# Reading an antibody interface on YdgT, one substitution at a time

The target is the transcription modulator YdgT from Klebsiella pneumoniae: MTVLDYLLKFRKISSLESLEKLFDHLNYSLTDTQELVNMYRAADHRRAELVSGGKLFDVGQVPKSVWRFVQ

The starting binder is an antibody Fv: VH: EVQLVESGGGLVQPGRSLRLSCAASGFIFRKYDMHWARQVPGKGLEWVSGIRGYSDLTEYADSVKGRFAMSRDNAKNSLYLEMNSLRTEDTALYYCAKYNYRNLQGIWEGKFVWGQGTTVTVSS VL: DIQMTQSPSSLSASVGDRVTITCRASQSVYDILSWYQQKPGKAPKLLINSASNLESGVPPWFSGSGSGTDFTLTISSLQPEDFATYYCQQGLGKPYTFGQGTKVEIK

Modelled complex:
Amino acid sequence: MTVLDYLLKFRKISSLESLEKLFDHLNYSLTDTQELVNMYRAADHRRAELVSGGKLFDVGQVPKSVWRFVQ
Amino acid sequence: EVQLVESGGGLVQPGRSLRLSCAASGFIFRKYDMHWARQVPGKGLEWVSGIRGYSDLTEYADSVKGRFAMSRDNAKNSLYLEMNSLRTEDTALYYCAKYNYRNLQGIWEGKFVWGQGTTVTVSS
Amino acid sequence: DIQMTQSPSSLSASVGDRVTITCRASQSVYDILSWYQQKPGKAPKLLINSASNLESGVPPWFSGSGSGTDFTLTISSLQPEDFATYYCQQGLGKPYTFGQGTKVEIK
């Protein structure tokens, strides 16, 4: 699955709590490094969206100033 | 500045239990995944266990699964490792480690910051 | 698990020598690779993160290169304080695994 494929799965979730539960499940079950990296990038992107009041950003377009609020 | 101070190591007999602690300061503890690693004398470094910052989800190396239990107390900025059914091969210097997932620019680092370690010796 | 293989296991060198240590991963870890220095009785000290990014306060004669599966730590001019054991570590996938270490000794 691509970064966008994972992001679309994460976008069905509107709370950080539910996002982290899905992230933890995928992190446990995935073993392929390409899949892990794609999933990790999508989860970070969605974390950035959720801390920005749910504003949607295109992949690669999260403003750099947002990252200080993630995690 | 990040500081991690491990304690609770000692000499124990096989089959006994020991509890390690790690006191953390210089960062927002609850935000970070925390880990235990160990260094066996004359051998290399080995990851032991990890615990999520967001939740209390834990994971263990196969060599310790079912015997060790990791936990955290976010109010006390403290990390714990309960080591049960200890074996001689568990003899090691045990390190507490903070996992840095990304830098302030959102670039993935995947790096660890280490404590000074506490020694566990399992011997008859 | 992602296995990390260092070579050589040990080497002897003189002050001023150029030293290279290699680390190979059993599958791609992208650039999520750290190098540590460890002296006897001390905790590992992080030298390089992200394969090539020098940590603050680390001397400029250390450098790192590589991505994917093949990585190199270079000490361009070995100093007396650089005699130590060096470890690579992947930080991408659990369990986070280490190389076996490379001991750098004085000739």

Binder residues carry H: for the heavy chain or L: for the light chain, and target residues have no prefix. Numbering runs sequentially along each chain, without an antibody numbering scheme. All structures and effects here come from computation, and none from experiment.

The site is mostly helical. In the starting model, CDR-H2 faces the acidic E20 and D24, CDR-H3 reaches V37, Y40, D44 and W67, and the light chain covers T33, Q34 and V37. Each round tests a substitution against the running best, initially the starting design.

## Round 1: H:G106→A

Q: H:G106, in CDR-H3, only grazes W67. Which direction does predicted binding move with H:G106→A?

A: Nowhere; it stays about flat, and the substitution is not kept. The new methyl rests on W67, but the pose shifts and H:R52 loses its salt bridge to E20. Gains and losses may cancel.

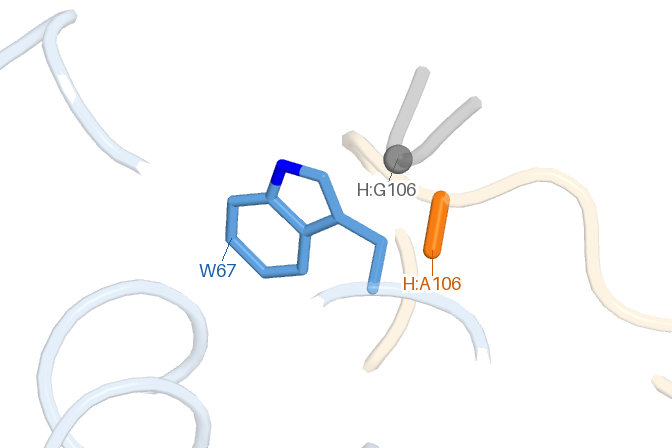
H:G106→A beside W67, with the old side chain gray, the new one orange and target residues blue, as in all the close-ups. Only one of the repeated predictions is pictured each time, with dashes for its possible hydrogen bonds; the text counts only contacts that most of the models share.

## Round 2: L:L92→F

Q: L:L92, in CDR-L3, lies against T33 and V37. Is predicted binding worse or better with L:L92→F?

A: Far worse, so leucine stays. The variant cannot be placed reliably on the target, leaving no contacts to read. A rigid aromatic ring may be too bulky for this spot.

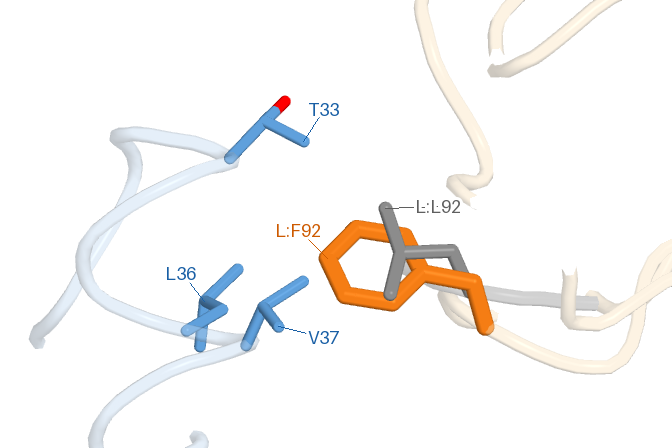
L:L92→F with T33, L36 and V37.

## Round 3: H:L104→W

Q: H:L104, in CDR-H3, brushes K64 and W67. Does H:L104→W disrupt the modelled association?

A: No, association is essentially unaffected, and the running best stands. Tryptophan leans on K64, while H:W108 loses V37. The position seems to have room for a large hydrophobic group without profiting from it.

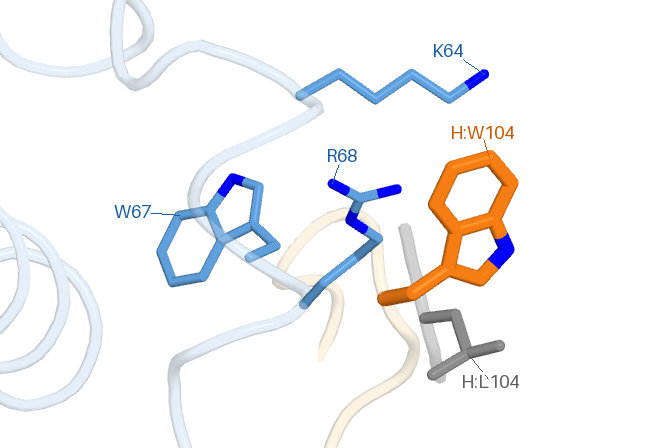
H:L104→W with K64, W67 and R68.

## Round 4: L:L92→P

Q: Return to L:L92 and its contact with T33 and V37. Is L:L92→P a predicted gain, a loss, or neutral?

A: Neutral, and it is not adopted. Proline touches the same residues. L:K94 gains a hydrogen bond to N27, while L:Q27 leaves T33. A compact aliphatic side chain appears to be enough here.

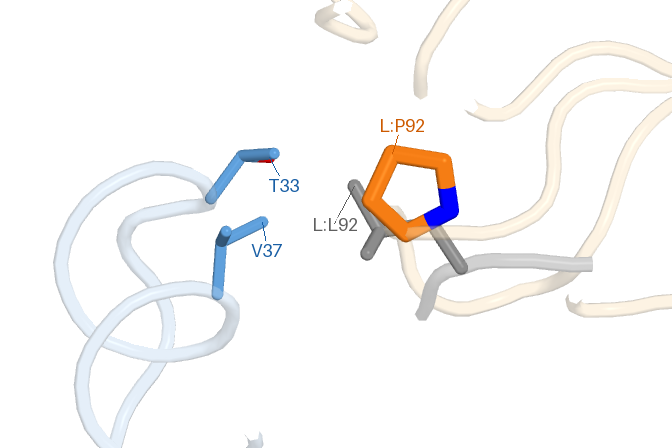
L:L92→P with T33 and V37.

## Round 5: L:L92→H

Q: Histidine now replaces that leucine over T33 and V37. What is the predicted effect of L:L92→H on binding?

A: Negative, so leucine remains. As with phenylalanine, no dependable pose emerges. Since proline is tolerated, the trouble is probably the size and shape of a flat aromatic ring.

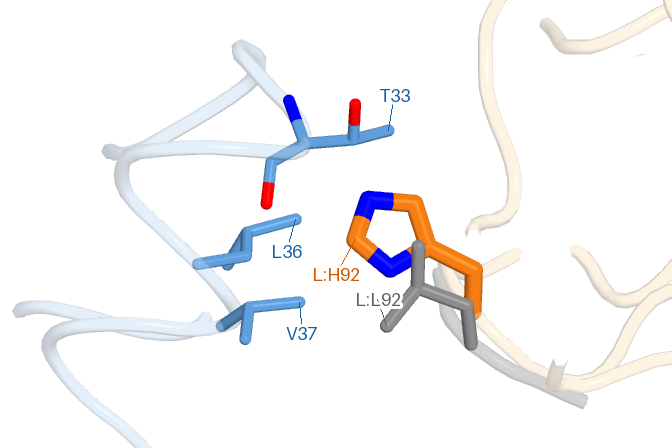
L:L92→H with T33, L36 and V37, the variant laid onto the earlier design's pose.

## Round 6: H:N103→Y

Q: H:N103, in CDR-H3, has no consistent contact with the target. Is H:N103→Y predicted to be affinity-enhancing, affinity-reducing, or neutral?

A: Affinity-enhancing, and it becomes the running best. Tyrosine lies against R41 and D44, with a backbone hydrogen bond to D44. The pose shifts: H:L57 reaches Y28, and H:R52 gives up its salt bridges to E20 and D24. A broad ring suits an arginine's flat face, which may explain the gain, though the rearrangement could contribute too.

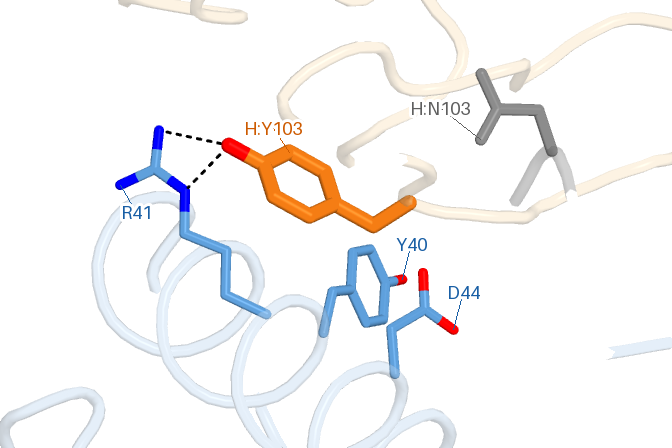
H:N103→Y with Y40, R41 and D44, the earlier binder laid onto the variant's pose.

## Round 7: H:I28→F

Q: H:I28, in CDR-H1, makes no lasting contact with the target. Which way does predicted binding move with H:I28→F?

A: It stays about level, and isoleucine is retained. Phenylalanine finds no steady partner either, so the extra hydrophobic surface presumably goes unused.

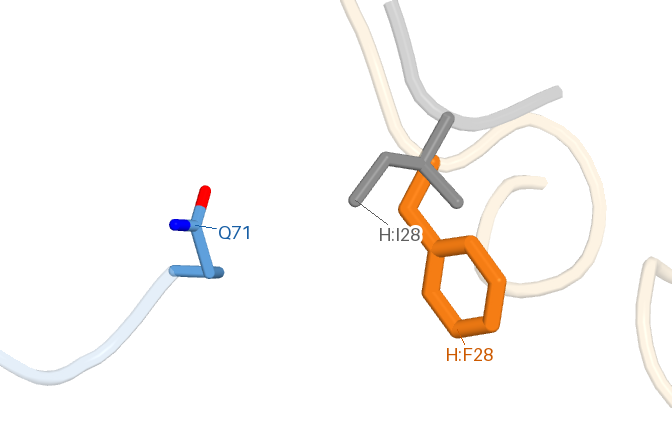
H:I28→F with Q71.

## Round 8: H:Y101→L

Q: In the running best, H:Y101 of CDR-H3 rests on F23. Is predicted binding worse or better with H:Y101→L?

A: Far better, and the substitution is carried forward. Leucine sits against Y40, and neighboring H:R102 recovers the salt bridge to D44 that it had at the start. Some packing by H:Y103 and L:L92 is lost. The smaller, branched side chain probably lets the loop settle more favorably against the helix.

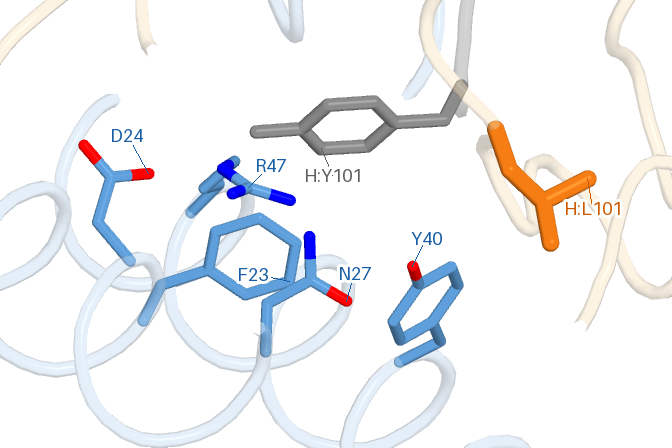
H:Y101→L with F23, D24, N27, Y40 and R47.

## Round 9: H:Y103→I

Q: H:Y103 lies on R41 and hydrogen-bonds to D44 through the backbone. Does H:Y103→I disrupt the modelled association?

A: Yes, association is weakened, so tyrosine stays. Isoleucine keeps the backbone bond and touches V37, Y40 and R41, but H:S55 loses D24 and H:E59 loses Y28. Touching more residues locally seems not to make up for losing the ring and loosening CDR-H2.

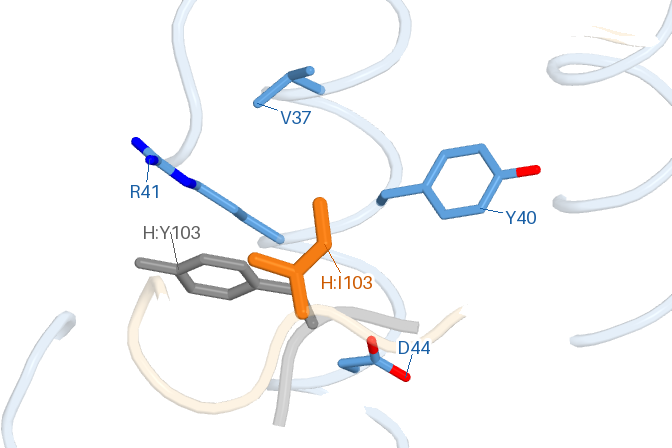
H:Y103→I with V37, Y40, R41 and D44.

## Round 10: L:G93→D

Q: L:G93, in CDR-L3, has no steady target partner. Would you label L:G93→D a predicted gain, a loss, or neutral?

A: A large loss, and glycine is kept. Aspartate presses on L36, while L:L92 loses V37 and L:K94 loses its hydrogen bond to N27. A carboxylate beside a hydrophobic residue is a likely cost, and the loop may also need glycine's flexibility.

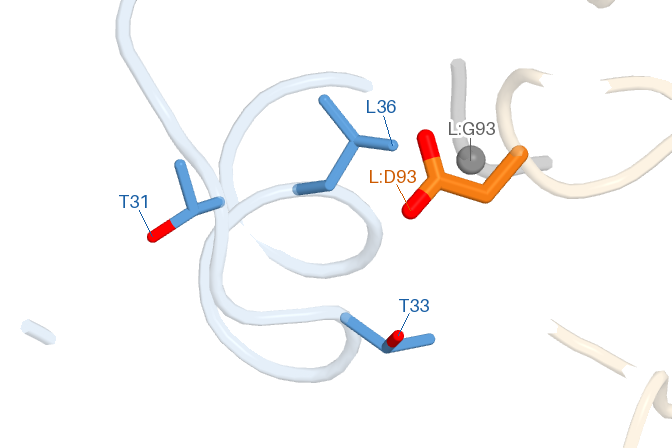
L:G93→D with T31, T33 and L36.

## Round 11: H:L101→M

Q: H:L101 sits against Y40. What does H:L101→M do to predicted binding?

A: Negative; leucine holds its place. Methionine makes no stable contact, and H:R102 stops packing against D44. With tyrosine also inferior here, leucine's compact, branched shape seems to matter more than hydrophobicity alone.

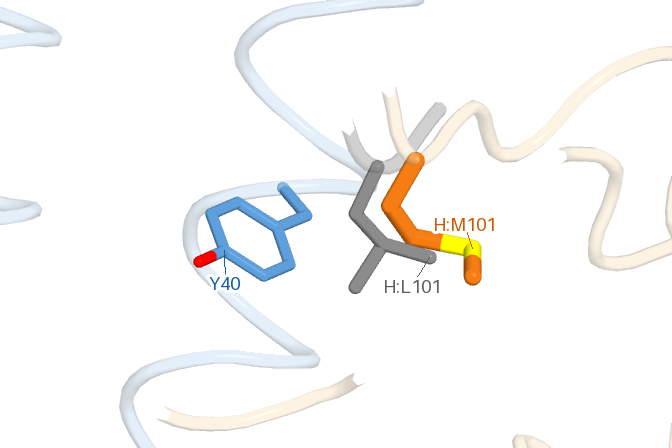
H:L101→M with Y40.

## Round 12: H:E59→R

Q: H:E59, at the end of CDR-H2, touches Y28. Would you classify H:E59→R as affinity-enhancing, affinity-reducing, or neutral in the prediction?

A: Neutral, so the running best is unchanged. Arginine also touches Y28. H:R52 regains its salt bridge to E20, while H:S55 lets go of D24. That a charge reversal matters so little suggests this contact depends little on charge.

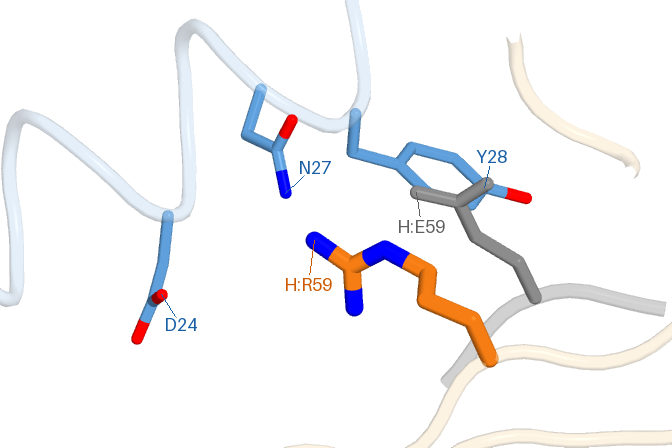
H:E59→R with D24, N27 and Y28.

## Round 13: H:R52→S

Q: H:R52, in CDR-H2, now lies against D24 without a salt bridge. Which direction does predicted binding move with H:R52→S?

A: Sharply upward, giving a new running best. Serine hydrogen-bonds to D24, nestles against D24 and Y28, and makes a backbone hydrogen bond with Y28. H:D33 also engages Y28, and H:R30 forms a salt bridge with E17. Removing a long side chain whose charge was unpaired likely lets the loop draw closer, while a small hydroxyl still satisfies D24.

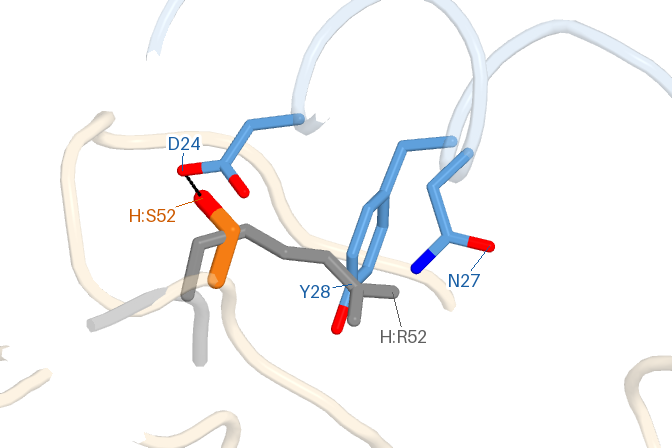
H:R52→S with D24, N27 and Y28.

## Round 14: H:L104→N

Q: H:L104 by now rests against D44 and W67. Is predicted binding worse or better with H:L104→N?

A: Far worse, and the substitution is dropped. Asparagine hardly reaches either residue, and both the H:R30 salt bridge to E17 and the H:S55 side-chain hydrogen bond to D24 disappear. Given that tryptophan was tolerated in the earlier pose, this position probably needs hydrophobic bulk.

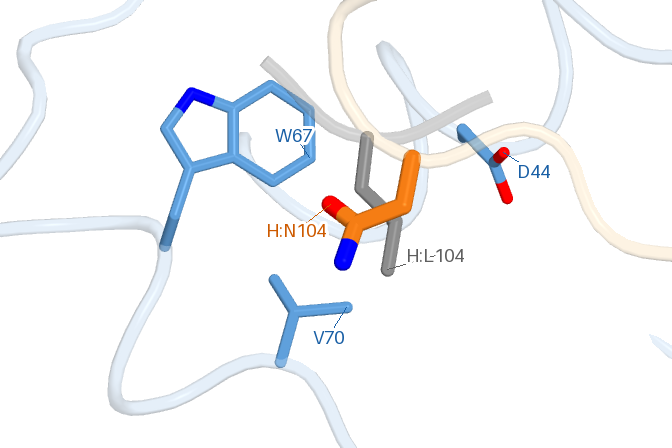
H:L104→N with D44, W67 and V70.

## Round 15: H:Y103→L

Q: H:Y103 still has its contact with R41 and its backbone bond to D44. Does H:Y103→L disrupt the modelled association?

A: Yes, severely, so tyrosine remains. Leucine touches Y40, R41 and D44 but lacks the backbone bond, and H:I51 and H:S52 lose their backbone bonds to Y28. As with isoleucine, an aliphatic replacement appears to unsettle CDR-H2 as well as its own loop.

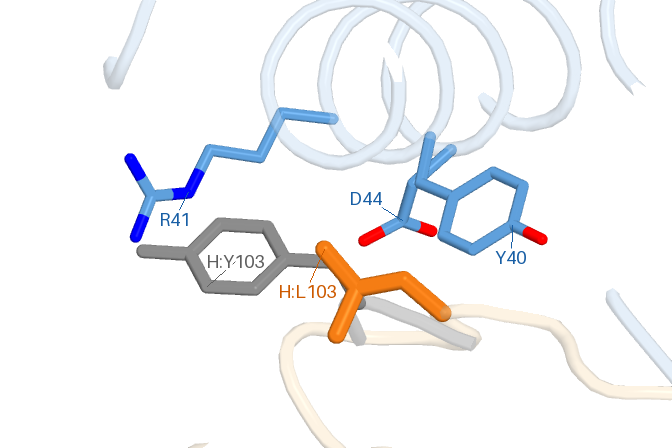
H:Y103→L with Y40, R41 and D44.

## Round 16: H:Y103→D

Q: Next, an acid replaces that tyrosine beside R41 and D44. Is H:Y103→D a predicted gain, a loss, or neutral?

A: A loss, and it is set aside. Aspartate forms a salt bridge with R41 and keeps the backbone bond to D44, so the contacts alone do not explain the result. The acidic D44 nearby may offset the attraction. Tyrosine outperforms asparagine, isoleucine, leucine and aspartate here, which points to the value of its ring.

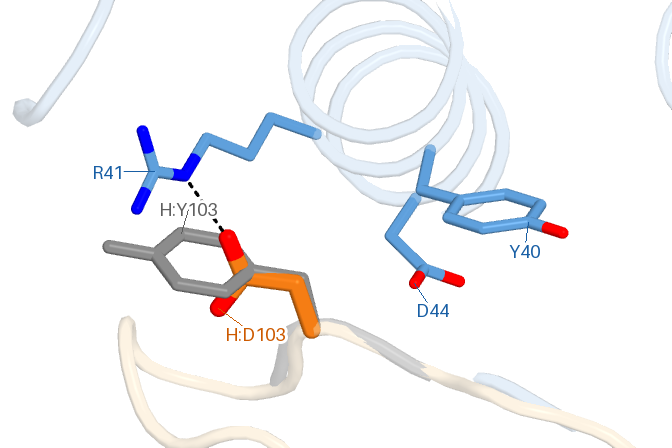
H:Y103→D with Y40, R41 and D44.

## Round 17: H:Y54→F

Q: H:Y54, in CDR-H2, leans on E20 and has a backbone hydrogen bond with D24. What is the predicted effect of H:Y54→F?

A: Negative, so the hydroxyl stays. Phenylalanine preserves both contacts, although H:R30 loses its salt bridge to E17. No direct bond accounts for the hydroxyl's value; it may simply suit these charged surroundings better than a bare ring.

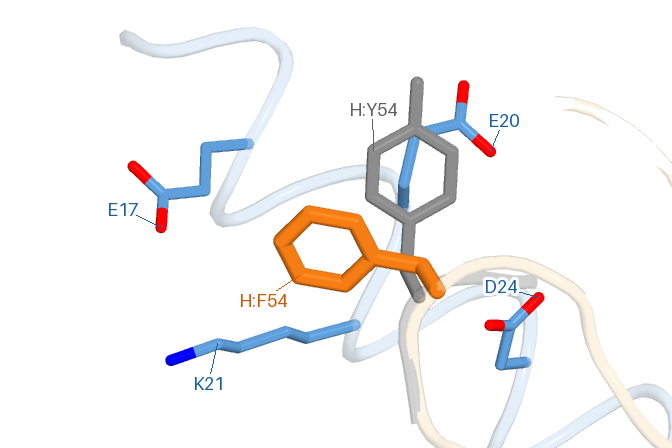
H:Y54→F with E17, E20, K21 and D24.

## Round 18: H:W108→N

Q: H:W108, in CDR-H3, spans V37, Y40 and R41. Is H:W108→N expected to be affinity-enhancing, affinity-reducing, or neutral?

A: Affinity-reducing, and tryptophan is retained. Asparagine holds no steady contact, and H:R102 no longer packs against D44. A small amide probably cannot replace the broad indole surface covering this patch.

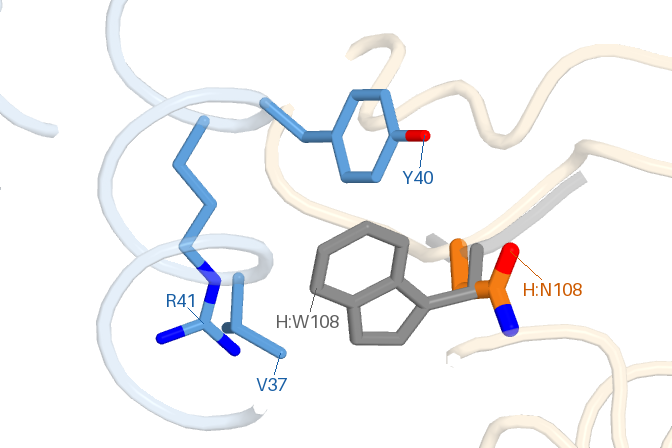
H:W108→N with V37, Y40 and R41.

## The final design

The overall best comes from round 13 and carries H:N103→Y, H:Y101→L and H:R52→S. It is predicted to bind far better than the start, with a confidently modelled interface.

Its sequence is: VH: EVQLVESGGGLVQPGRSLRLSCAASGFIFRKYDMHWARQVPGKGLEWVSGISGYSDLTEYADSVKGRFAMSRDNAKNSLYLEMNSLRTEDTALYYCAKYNLRYLQGIWEGKFVWGQGTTVTVSS VL: DIQMTQSPSSLSASVGDRVTITCRASQSVYDILSWYQQKPGKAPKLLINSASNLESGVPPWFSGSGSGTDFTLTISSLQPEDFATYYCQQGLGKPYTFGQGTKVEIK

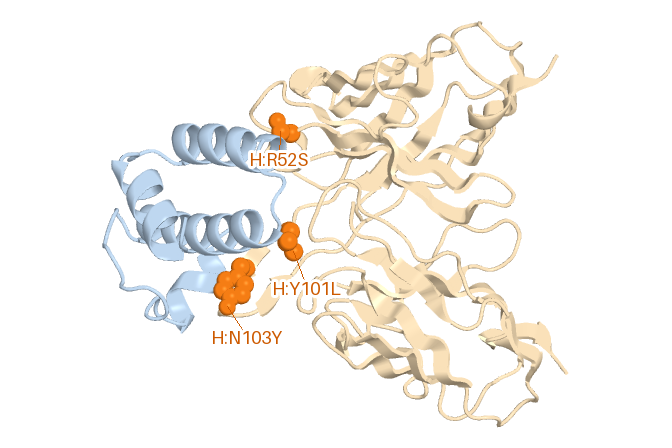
The whole final complex, with the target pale blue, the binder pale orange and the side chains that differ from the start as orange spheres.

## What this target wants from a binder

On the target's V37, Y40, R41, D44 and W67, the predictions favor a closely fitted, largely hydrophobic CDR-H3. That means compact leucine at H:101 against Y40, tyrosine at H:103 against R41, hydrophobic bulk at H:104 near W67, and tryptophan at H:108. H:R102 adds a modelled salt bridge to D44, though it was never varied.

Around the target's E20, D24 and Y28, they favor a small hydrogen-bonding serine at H:52 and tyrosine over phenylalanine at H:54, while H:59 accepts either charge. Near the target's T33, L36 and V37, they favor a compact aliphatic residue at L:92 and glycine at L:93.

The predictions argue against aromatic rings at L:92, an acid at L:93, tyrosine or methionine at H:101, aliphatic or small polar replacements at H:103, and asparagine at H:104 or H:108. Although the site is rich in charges, the modelled designs gain more from a good fit than from simply placing an opposite charge beside one.